# Reading a minibinder interface, variant by variant

The target is an SDR family oxidoreductase from Frischella perrara.

Target sequence: MLFGFKRTRTEYSKGRIVIINSTVNAALLGFTKAASKYLGNHGICLNVVNPWITESESWQNIATNFAKSLNTTPELLNDNFKKMNPLNRFTDVDDIGQTIAFLLSENANYINGASINLDGGASIGY

Starting minibinder: MSELVRRILFAIARRLGGDDPPEVTVDPDTLRVTLNGRVAVVIEDPDASDDDDPRHFVVVRARA

This is the structural model for those sequences.
Amino acid sequence: MLFGFKRTRTEYSKGRIVIINSTVNAALLGFTKAASKYLGNHGICLNVVNPWITESESWQNIATNFAKSLNTTPELLNDNFKKMNPLNRFTDVDDIGQTIAFLLSENANYINGASINLDGGASIGY
Amino acid sequence: MSELVRRILFAIARRLGGDDPPEVTVDPDTLRVTLNGRVAVVIEDPDASDDDDPRHFVVVRARA
Repeated sequence: MLFGFKRTRTEYSKGRIVIINSTVNAALLGFTKAASKYLGNHGICLNVVNPWITESESWQNIATNFAKSLNTTPELLNDNFKKMNPLNRFTDVDDIGQTIAFLLSENANYINGASINLDGGASIGY
Repeated sequence: MSELVRRILFAIARRLGGDDPPEVTVDPDTLRVTLNGRVAVVIEDPDASDDDDPRHFVVVRARA
């Protein structure tokens, strides 16, 4: 079951993952909104952070295997992905850590039910 | 627990730390992170398959 960007990552993994991930992302957004309303009435804020590609051992394994199937190198594959990102890089663990720490701080008191794509602008939609 | 999760936890703890740094625990069975005994992050991976690459971080904050 294949279409569009599904072929960049999930085709290596399990072919079905892209469809499930799309459904889960929509369900996660809906759950976040519903849960935030309920939890907000109890003094709890709930938000979601969705990072883009982050350099990791897991990503290195995916990139290596995907590069083999495309008869290229992981270096070239990663360079192509980075060029697709408006900020020309992968997500950093500090990007994620700083955003989560901010959401846990008093400075985020009015942020509730947000689903934040921490992706440098790589995603097109909400 | 994946090395990515460990690096993210360190980045969070560094931002929340001070003279009395938070006590961080991880429960891999429930994919929860607690800070000083309170749930602060739930790592959402509904396809918790052979890959341990988290895609969603649910952040939970109790308001004062």

Every structure and binding outcome here is computed rather than measured.

## 1. L4A+F57H

The starting design is our template. Its helix residue L4 rests on target T54 and S56, while its F57 pairs backbones with target V49 and lies against P51 and I100. What happens with L4A+F57H?

The variant is predicted to bind far worse, and no reliable placement emerges. Lost hydrophobic surface is a likely cause, at either position or both.

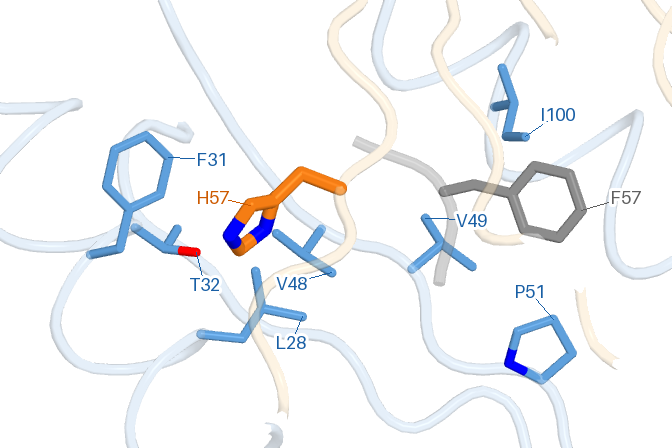
F57H laid onto the template's pose, with the old side chain gray, the new one orange, and target residues including V49, P51 and I100 blue. Here and below, any dashes link polar atoms that lie close in one sampled model; the discussion ignores those that don't recur across predictions.

## 2. R55A+A62V

In the binder's fourth strand, R55 grazes target N21 and V49 to P51, and A62 grazes G43 and I44. Does R55A+A62V matter?

Predicted binding is about the same, so the template stays. The binder moves a little, setting V62 against target G15 and I44 and V60 against target L46, while A55 remains peripheral. Extra contacts need not bring a gain.

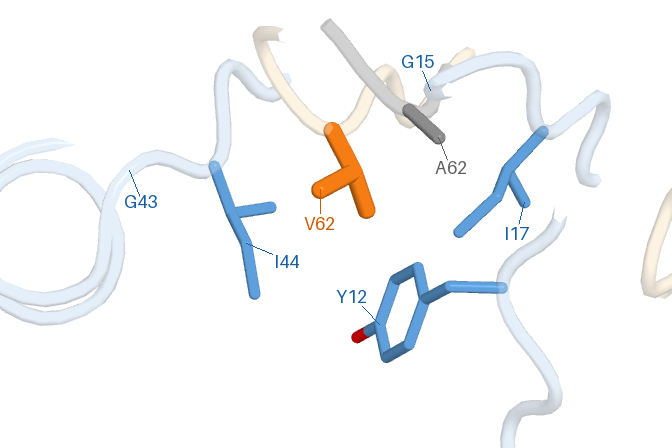
A62V near target G15, G43 and I44, with the old binder laid onto the new pose.

## 3. R55A+R61E

Binder R61 pairs backbones with target C45 and hydrogen-bonds to N109 and the backbone of L104 and S105. What if R61E accompanies the peripheral R55A?

The calculation disfavors the pair and leaves its position uncertain. Since R55A was tolerated alongside A62V, suspicion falls on glutamate, whose side chain cannot donate arginine's hydrogen bonds.

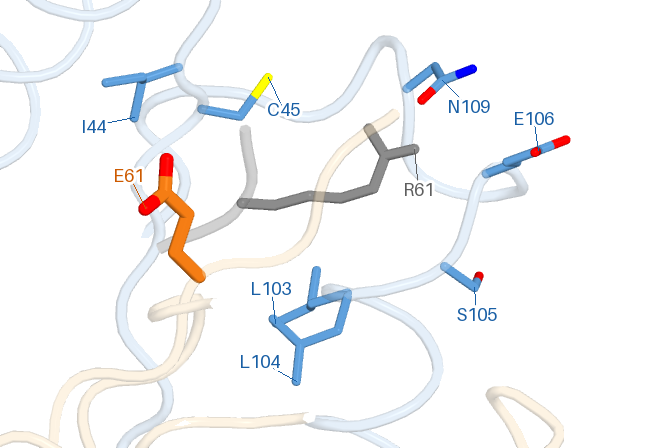
R61E laid onto the template's pose, near target C45, L104, S105 and N109.

## 4. I8R+R55K

On the binder's helix, I8 meets target V93 and I96. How does I8R fare together with R55K, at the strand's lightly engaged start?

This is expected to be a much weaker binder, with no dependable pose. R55K preserves charge, so the likelier problem is placing a charged arginine against two hydrophobic side chains.

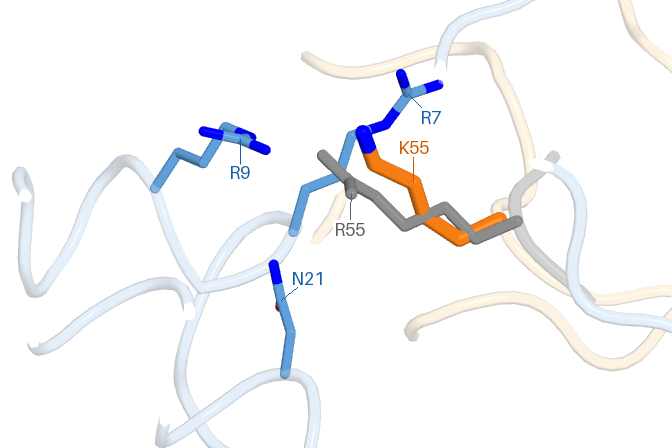
R55K with target R7, R9 and N21.

## 5. V59H

Binder V59 pairs backbones with target N47 and points its side chain at I100, L103 and L104. Can histidine do the same job?

V59H is predicted to diminish binding, and the model cannot place it with confidence. A larger, more polar ring probably fits this aliphatic patch poorly.

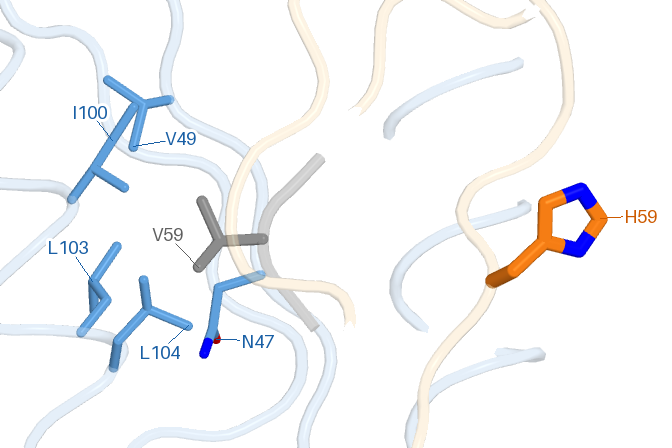
V59H laid onto the template's pose, among target N47, I100, L103 and L104.

## 6. E3K

E3, on the binder's helix, sits near another negative charge, target E57. What does reversing its charge with E3K do?

The calculation has no real preference. K3 forms a salt bridge with target E57, and a shift lets binder D51 make a backbone hydrogen bond to target S58. Water may screen such charge pairs enough that they count for little. The template keeps E3.

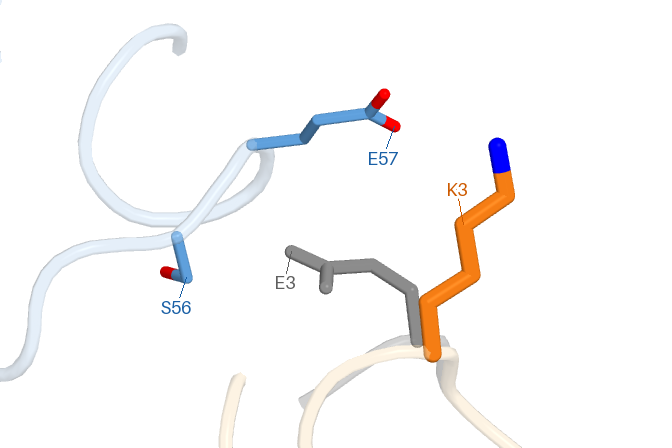
E3K beside target S56 and E57.

## 7. V58E+V59E

Binder V58 leans on target L46, and its neighbor V59 faces target I100, L103 and L104. What follows from V58E+V59E?

By the model, this variant is less likely to bind, and its docking is unresolved. Both carboxylates would presumably shed water to meet hydrocarbon, with little in return.

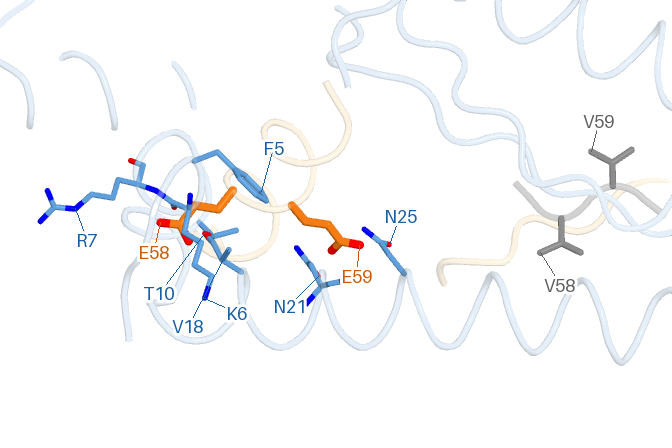
V58E+V59E laid onto the template's pose, with target residues including V18, N21 and N25.

## 8. P46R+V60P

Binder P46, in a loop, brushes target V24, and V60, in the fourth strand, brushes target I44, C45 and L104. How does the design respond to P46R+V60P?

It is predicted to bind worse, without a trustworthy pose. Proline lacks an amide hydrogen and may distort the pairing strand, although P46R could also contribute.

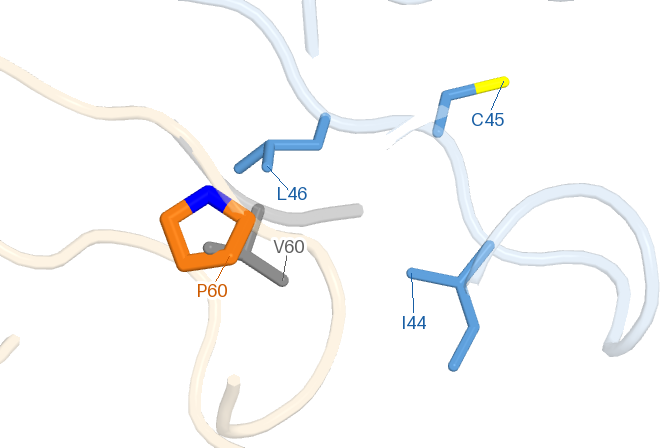
V60P beside target I44, C45 and L46.

## 9. F57K+V59T

Binder F57 and V59 both pair with the target's strand and both reach target I100. What should we expect of F57K+V59T?

The calculation strongly disfavors it and finds no convincing arrangement. Threonine keeps valine's shape but adds a hydroxyl, and lysine trades a ring for a charge, so together they are probably too polar for this surface.

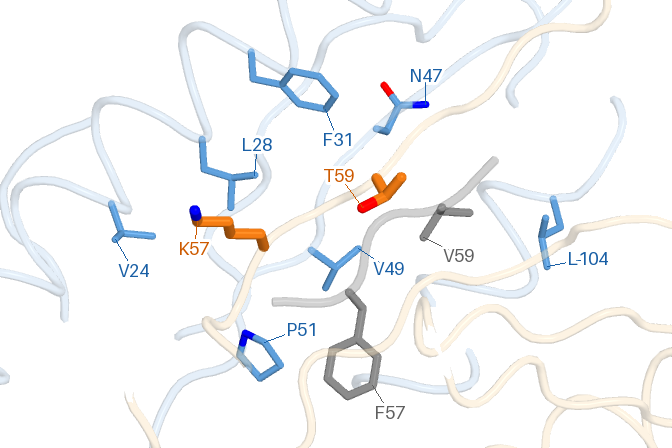
F57K+V59T laid onto the template's pose, near target N47, V49, P51 and L104.

## 10. I8L+V59L

Binder I8 touches target V93 and I96, and binder V59 touches target I100, L103 and L104. What happens when both stay hydrophobic, as in I8L+V59L?

Predicted binding falls sharply, leaving no pose to rely on. Shape seems to matter too: isoleucine and valine branch next to the backbone, whereas leucine branches farther out. We cannot tell which mutation costs more.

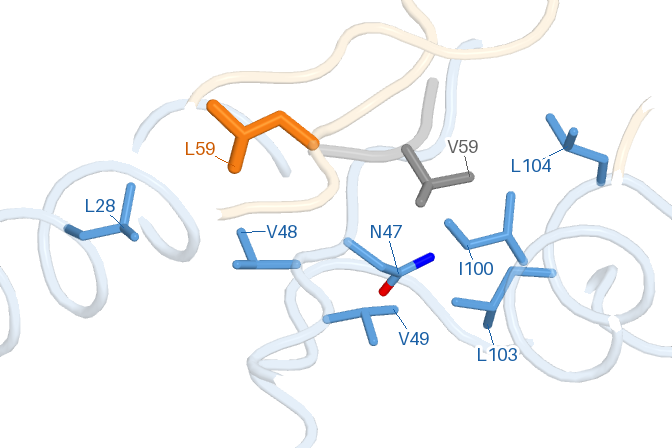
V59L laid onto the template's pose, near target I100, L103 and L104.

## 11. R7Q

R7, on the binder's helix, hydrogen-bonds to the backbone of target E55 and lies against V93. Does R7Q change the picture?

Expected binding holds about level, and the template is unchanged. Q7 keeps the V93 contact without the hydrogen bond, and as the binder shifts, its R63 leaves target C45. Neither lost interaction appears essential.

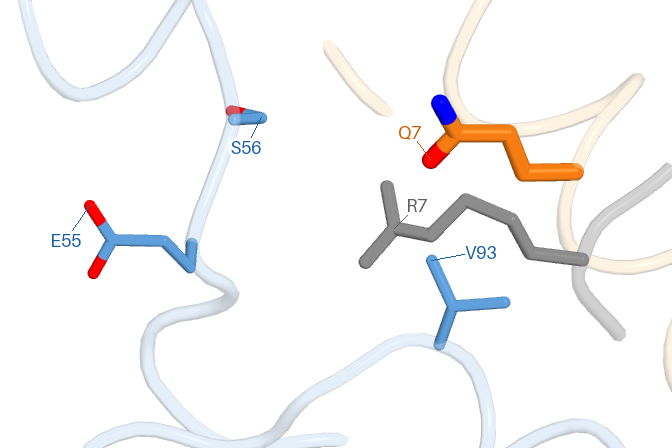
R7Q with target E55, S56 and V93.

## 12. D51T+R55A

Binder loop residue D51 has no consistent partner, and R55 only skims the target around V49 to P51. Where does D51T+R55A lead?

It is about as likely to bind as the template, by the model, and is not carried forward. T51 stays free and A55 marginal, while a shift costs binder R61 its hydrogen bond to target L104. Both mutated side chains seem dispensable.

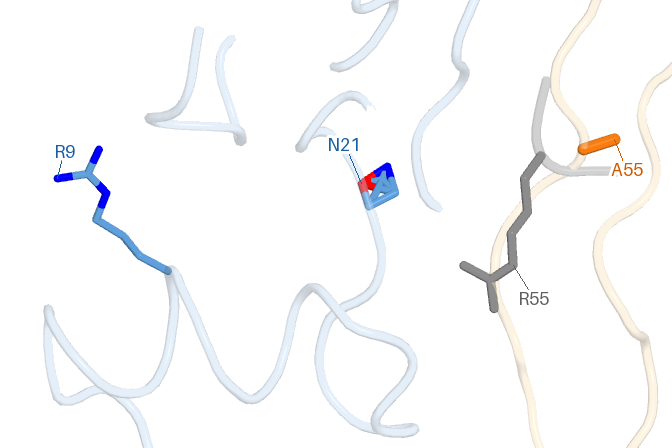
R55A with target R9 and N21.

## 13. D53N+F57W

Binder loop residue D53 grazes target S58, while F57 covers target P51 and I100. What comes of D53N+F57W?

This variant is predicted to bind better and becomes the template. W57 retains those contacts and the backbone bond to target V49, and N53 lightly meets target I53, T54 and S56. The larger ring may fill the hydrophobic site more fully, but removing the loop's charge could also help, and no variant separates the two.

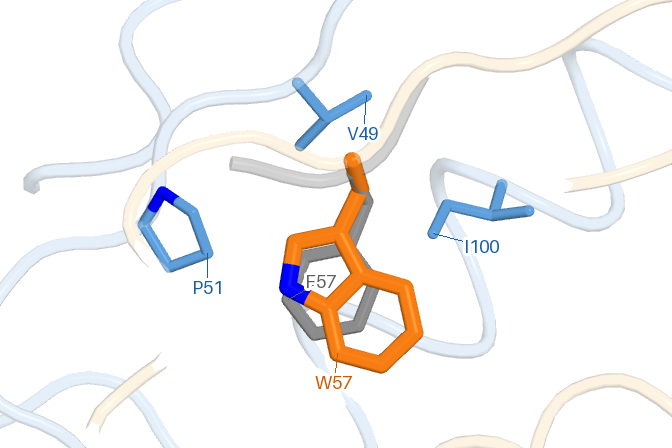
F57W against target V49, P51 and I100.

## 14. E44M+R61F

E44, in the binder's third strand, makes no lasting contact, whereas R61 pairs with target C45 and bonds in the region of L104 to N109. How does E44M+R61F compare?

A weaker binder is expected. It docks differently, with F61 pairing backbones with target I17 and V18 while touching L104, and M44 still unengaged. As with R61E, losing arginine's hydrogen-bond donors may unseat this end of the strand.

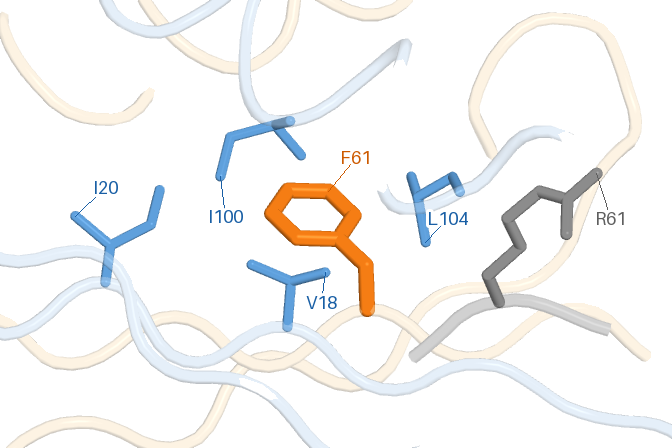
R61F near target V18, I20, I100 and L104, with the old binder laid onto the new pose.

## 15. R32V

R32, in the binder's second strand, has no regular contact with the target. What does R32V do?

It is predicted to boost binding greatly, and joins D53N+F57W in the template. V32 has no partner on the target either. The binder shifts and its I12 regains a contact with target G97 seen in the starting design, which hardly explains so large a gain. Perhaps valine, a good strand former, steadies the binder's own fold.

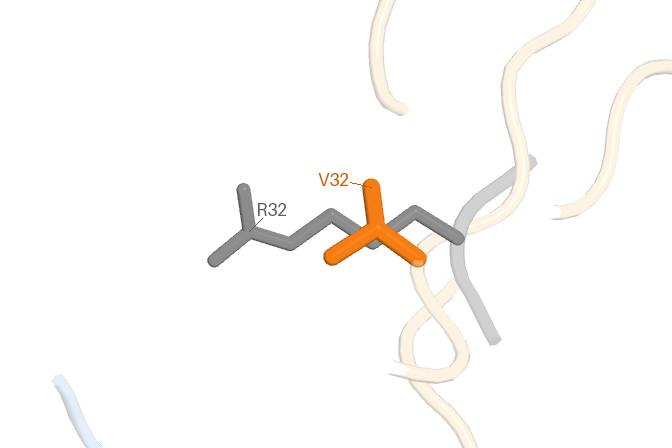
R32V, with no target residue close enough to draw.

## 16. V60I+A64P

Binder V60 lightly meets target I44, C45 and L104, and the terminal A64 has no fixed partner. How is V60I+A64P received?

It is disfavored by the calculation. Contacts at both positions stay as they were, but binder R61 gains hydrogen bonds to the backbone of target L104 and S105 and stops resting on N109. These changes offer no clear explanation.

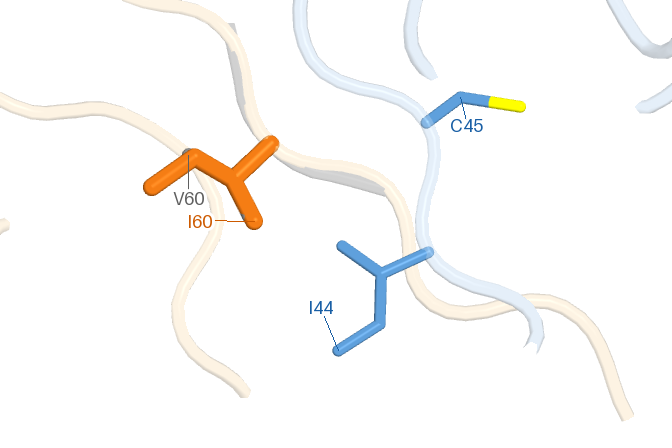
V60I beside target I44 and C45.

## 17. R15N+R55K

R15, on the binder's helix, lies across target Q98 and A101, and R55 skims target V49 to P51. What is the effect of R15N+R55K?

The pair is predicted to diminish binding. N15 reaches only Q98, K55 stays marginal, and in the shifted pose binder R61 rearranges as in the previous variant. Asparagine's shorter reach and weaker taste for helices may be responsible, though R55K cannot be excluded.

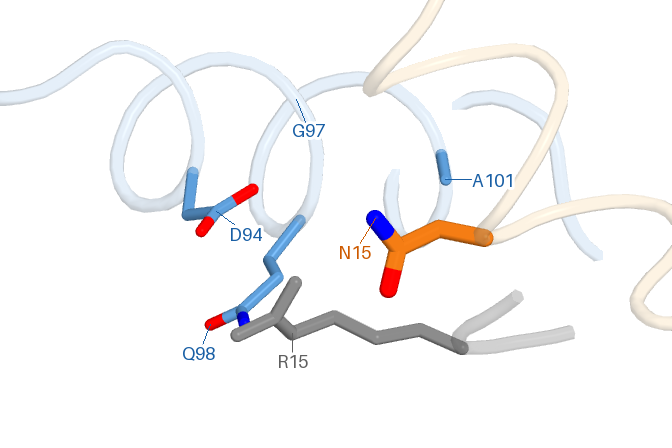
R15N with target D94, G97, Q98 and A101.

## 18. V39N+V60I

V39, in the binder's third strand, has no stable contact, and V60 sits loosely by target I44, C45 and L104. What about V39N+V60I?

The model finds it far less likely to bind. The binder shifts so that N39 meets target L104 in place of binder A40, and I60 meets target L46. A polar amide against leucine is plausibly a poor exchange, but both variants carrying V60I are disfavored, so it may share the blame.

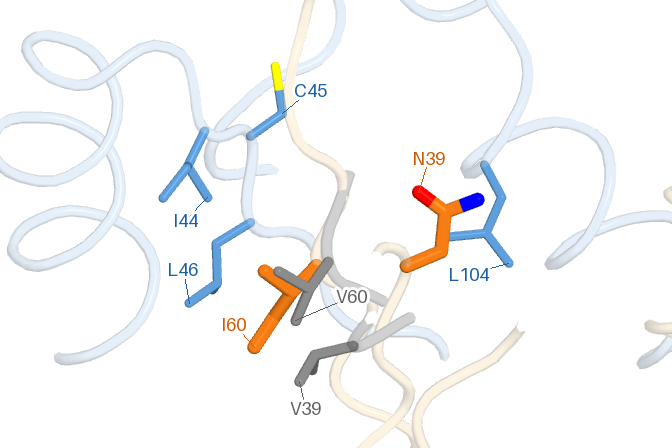
V39N+V60I near target I44, C45, L46 and L104.

## 19. L4W

L4, on the binder's helix, rests on target T54 and S56. How does the bulkier L4W fare there?

It is predicted to bind worse. W4 keeps both partners, and the shifted binder even adds contacts: its I12 with target A101, its W57 with target I96, and a hydrogen bond from its N53 to target S56. These do not explain the loss, though the large ring may sit awkwardly on this polar loop.

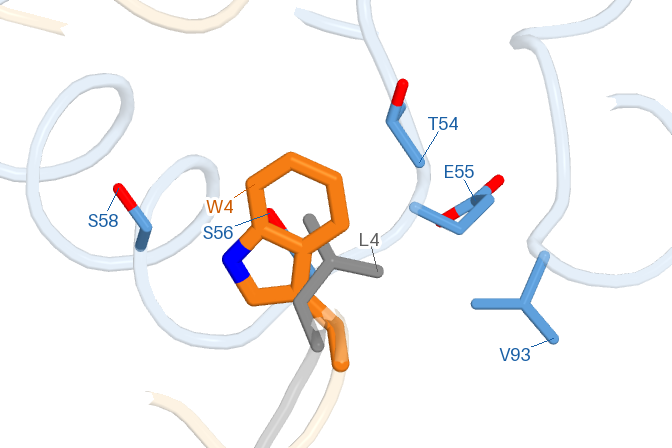
L4W near target T54, S56 and V93.

## What the target asks of a binder

The best design carries R32V+D53N+F57W and is expected to be a much stronger binder than the start, with a confidently modelled interface.

Final sequence: MSELVRRILFAIARRLGGDDPPEVTVDPDTLVVTLNGRVAVVIEDPDASDDDNPRHWVVVRARA

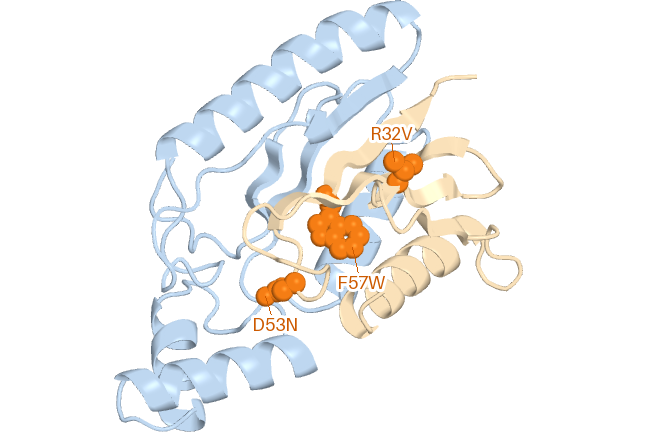
The final complex, with the target pale blue, the binder pale orange, and R32V, D53N and F57W as orange spheres.

The predictions favor a binder strand that pairs with the target's own, joining binder positions 57, 59, 61 and 63 to the backbone of target V49, N47, C45 and G43. They prefer a large hydrophobic aromatic at 57 over target P51 and I100, valine at 59 against target I100, L103 and L104, and arginine at 61 to donate hydrogen bonds around target A108 and N109. Alongside, binder H56 bonds to target N50, and binder V58 covers target L46.

On the binder's helix, they favor keeping leucine at 4 against target T54 and S56, isoleucine at 8 against V93 and I96, and a long arginine at 15 across Q98 and A101. Binder I12, L16 and A40 add hydrophobic contacts from target G97 to L104. Away from the interface, valine at binder position 32 is strongly favored.

The disfavored variants suggest avoiding polar or charged side chains at binder positions 8, 39 and 57 to 59, proline within the pairing strand, and tryptophan at 4, though much of this evidence comes from paired mutations. Even the conservative I8L+V59L is costly in the model, which appears to value a close hydrophobic fit over added contacts.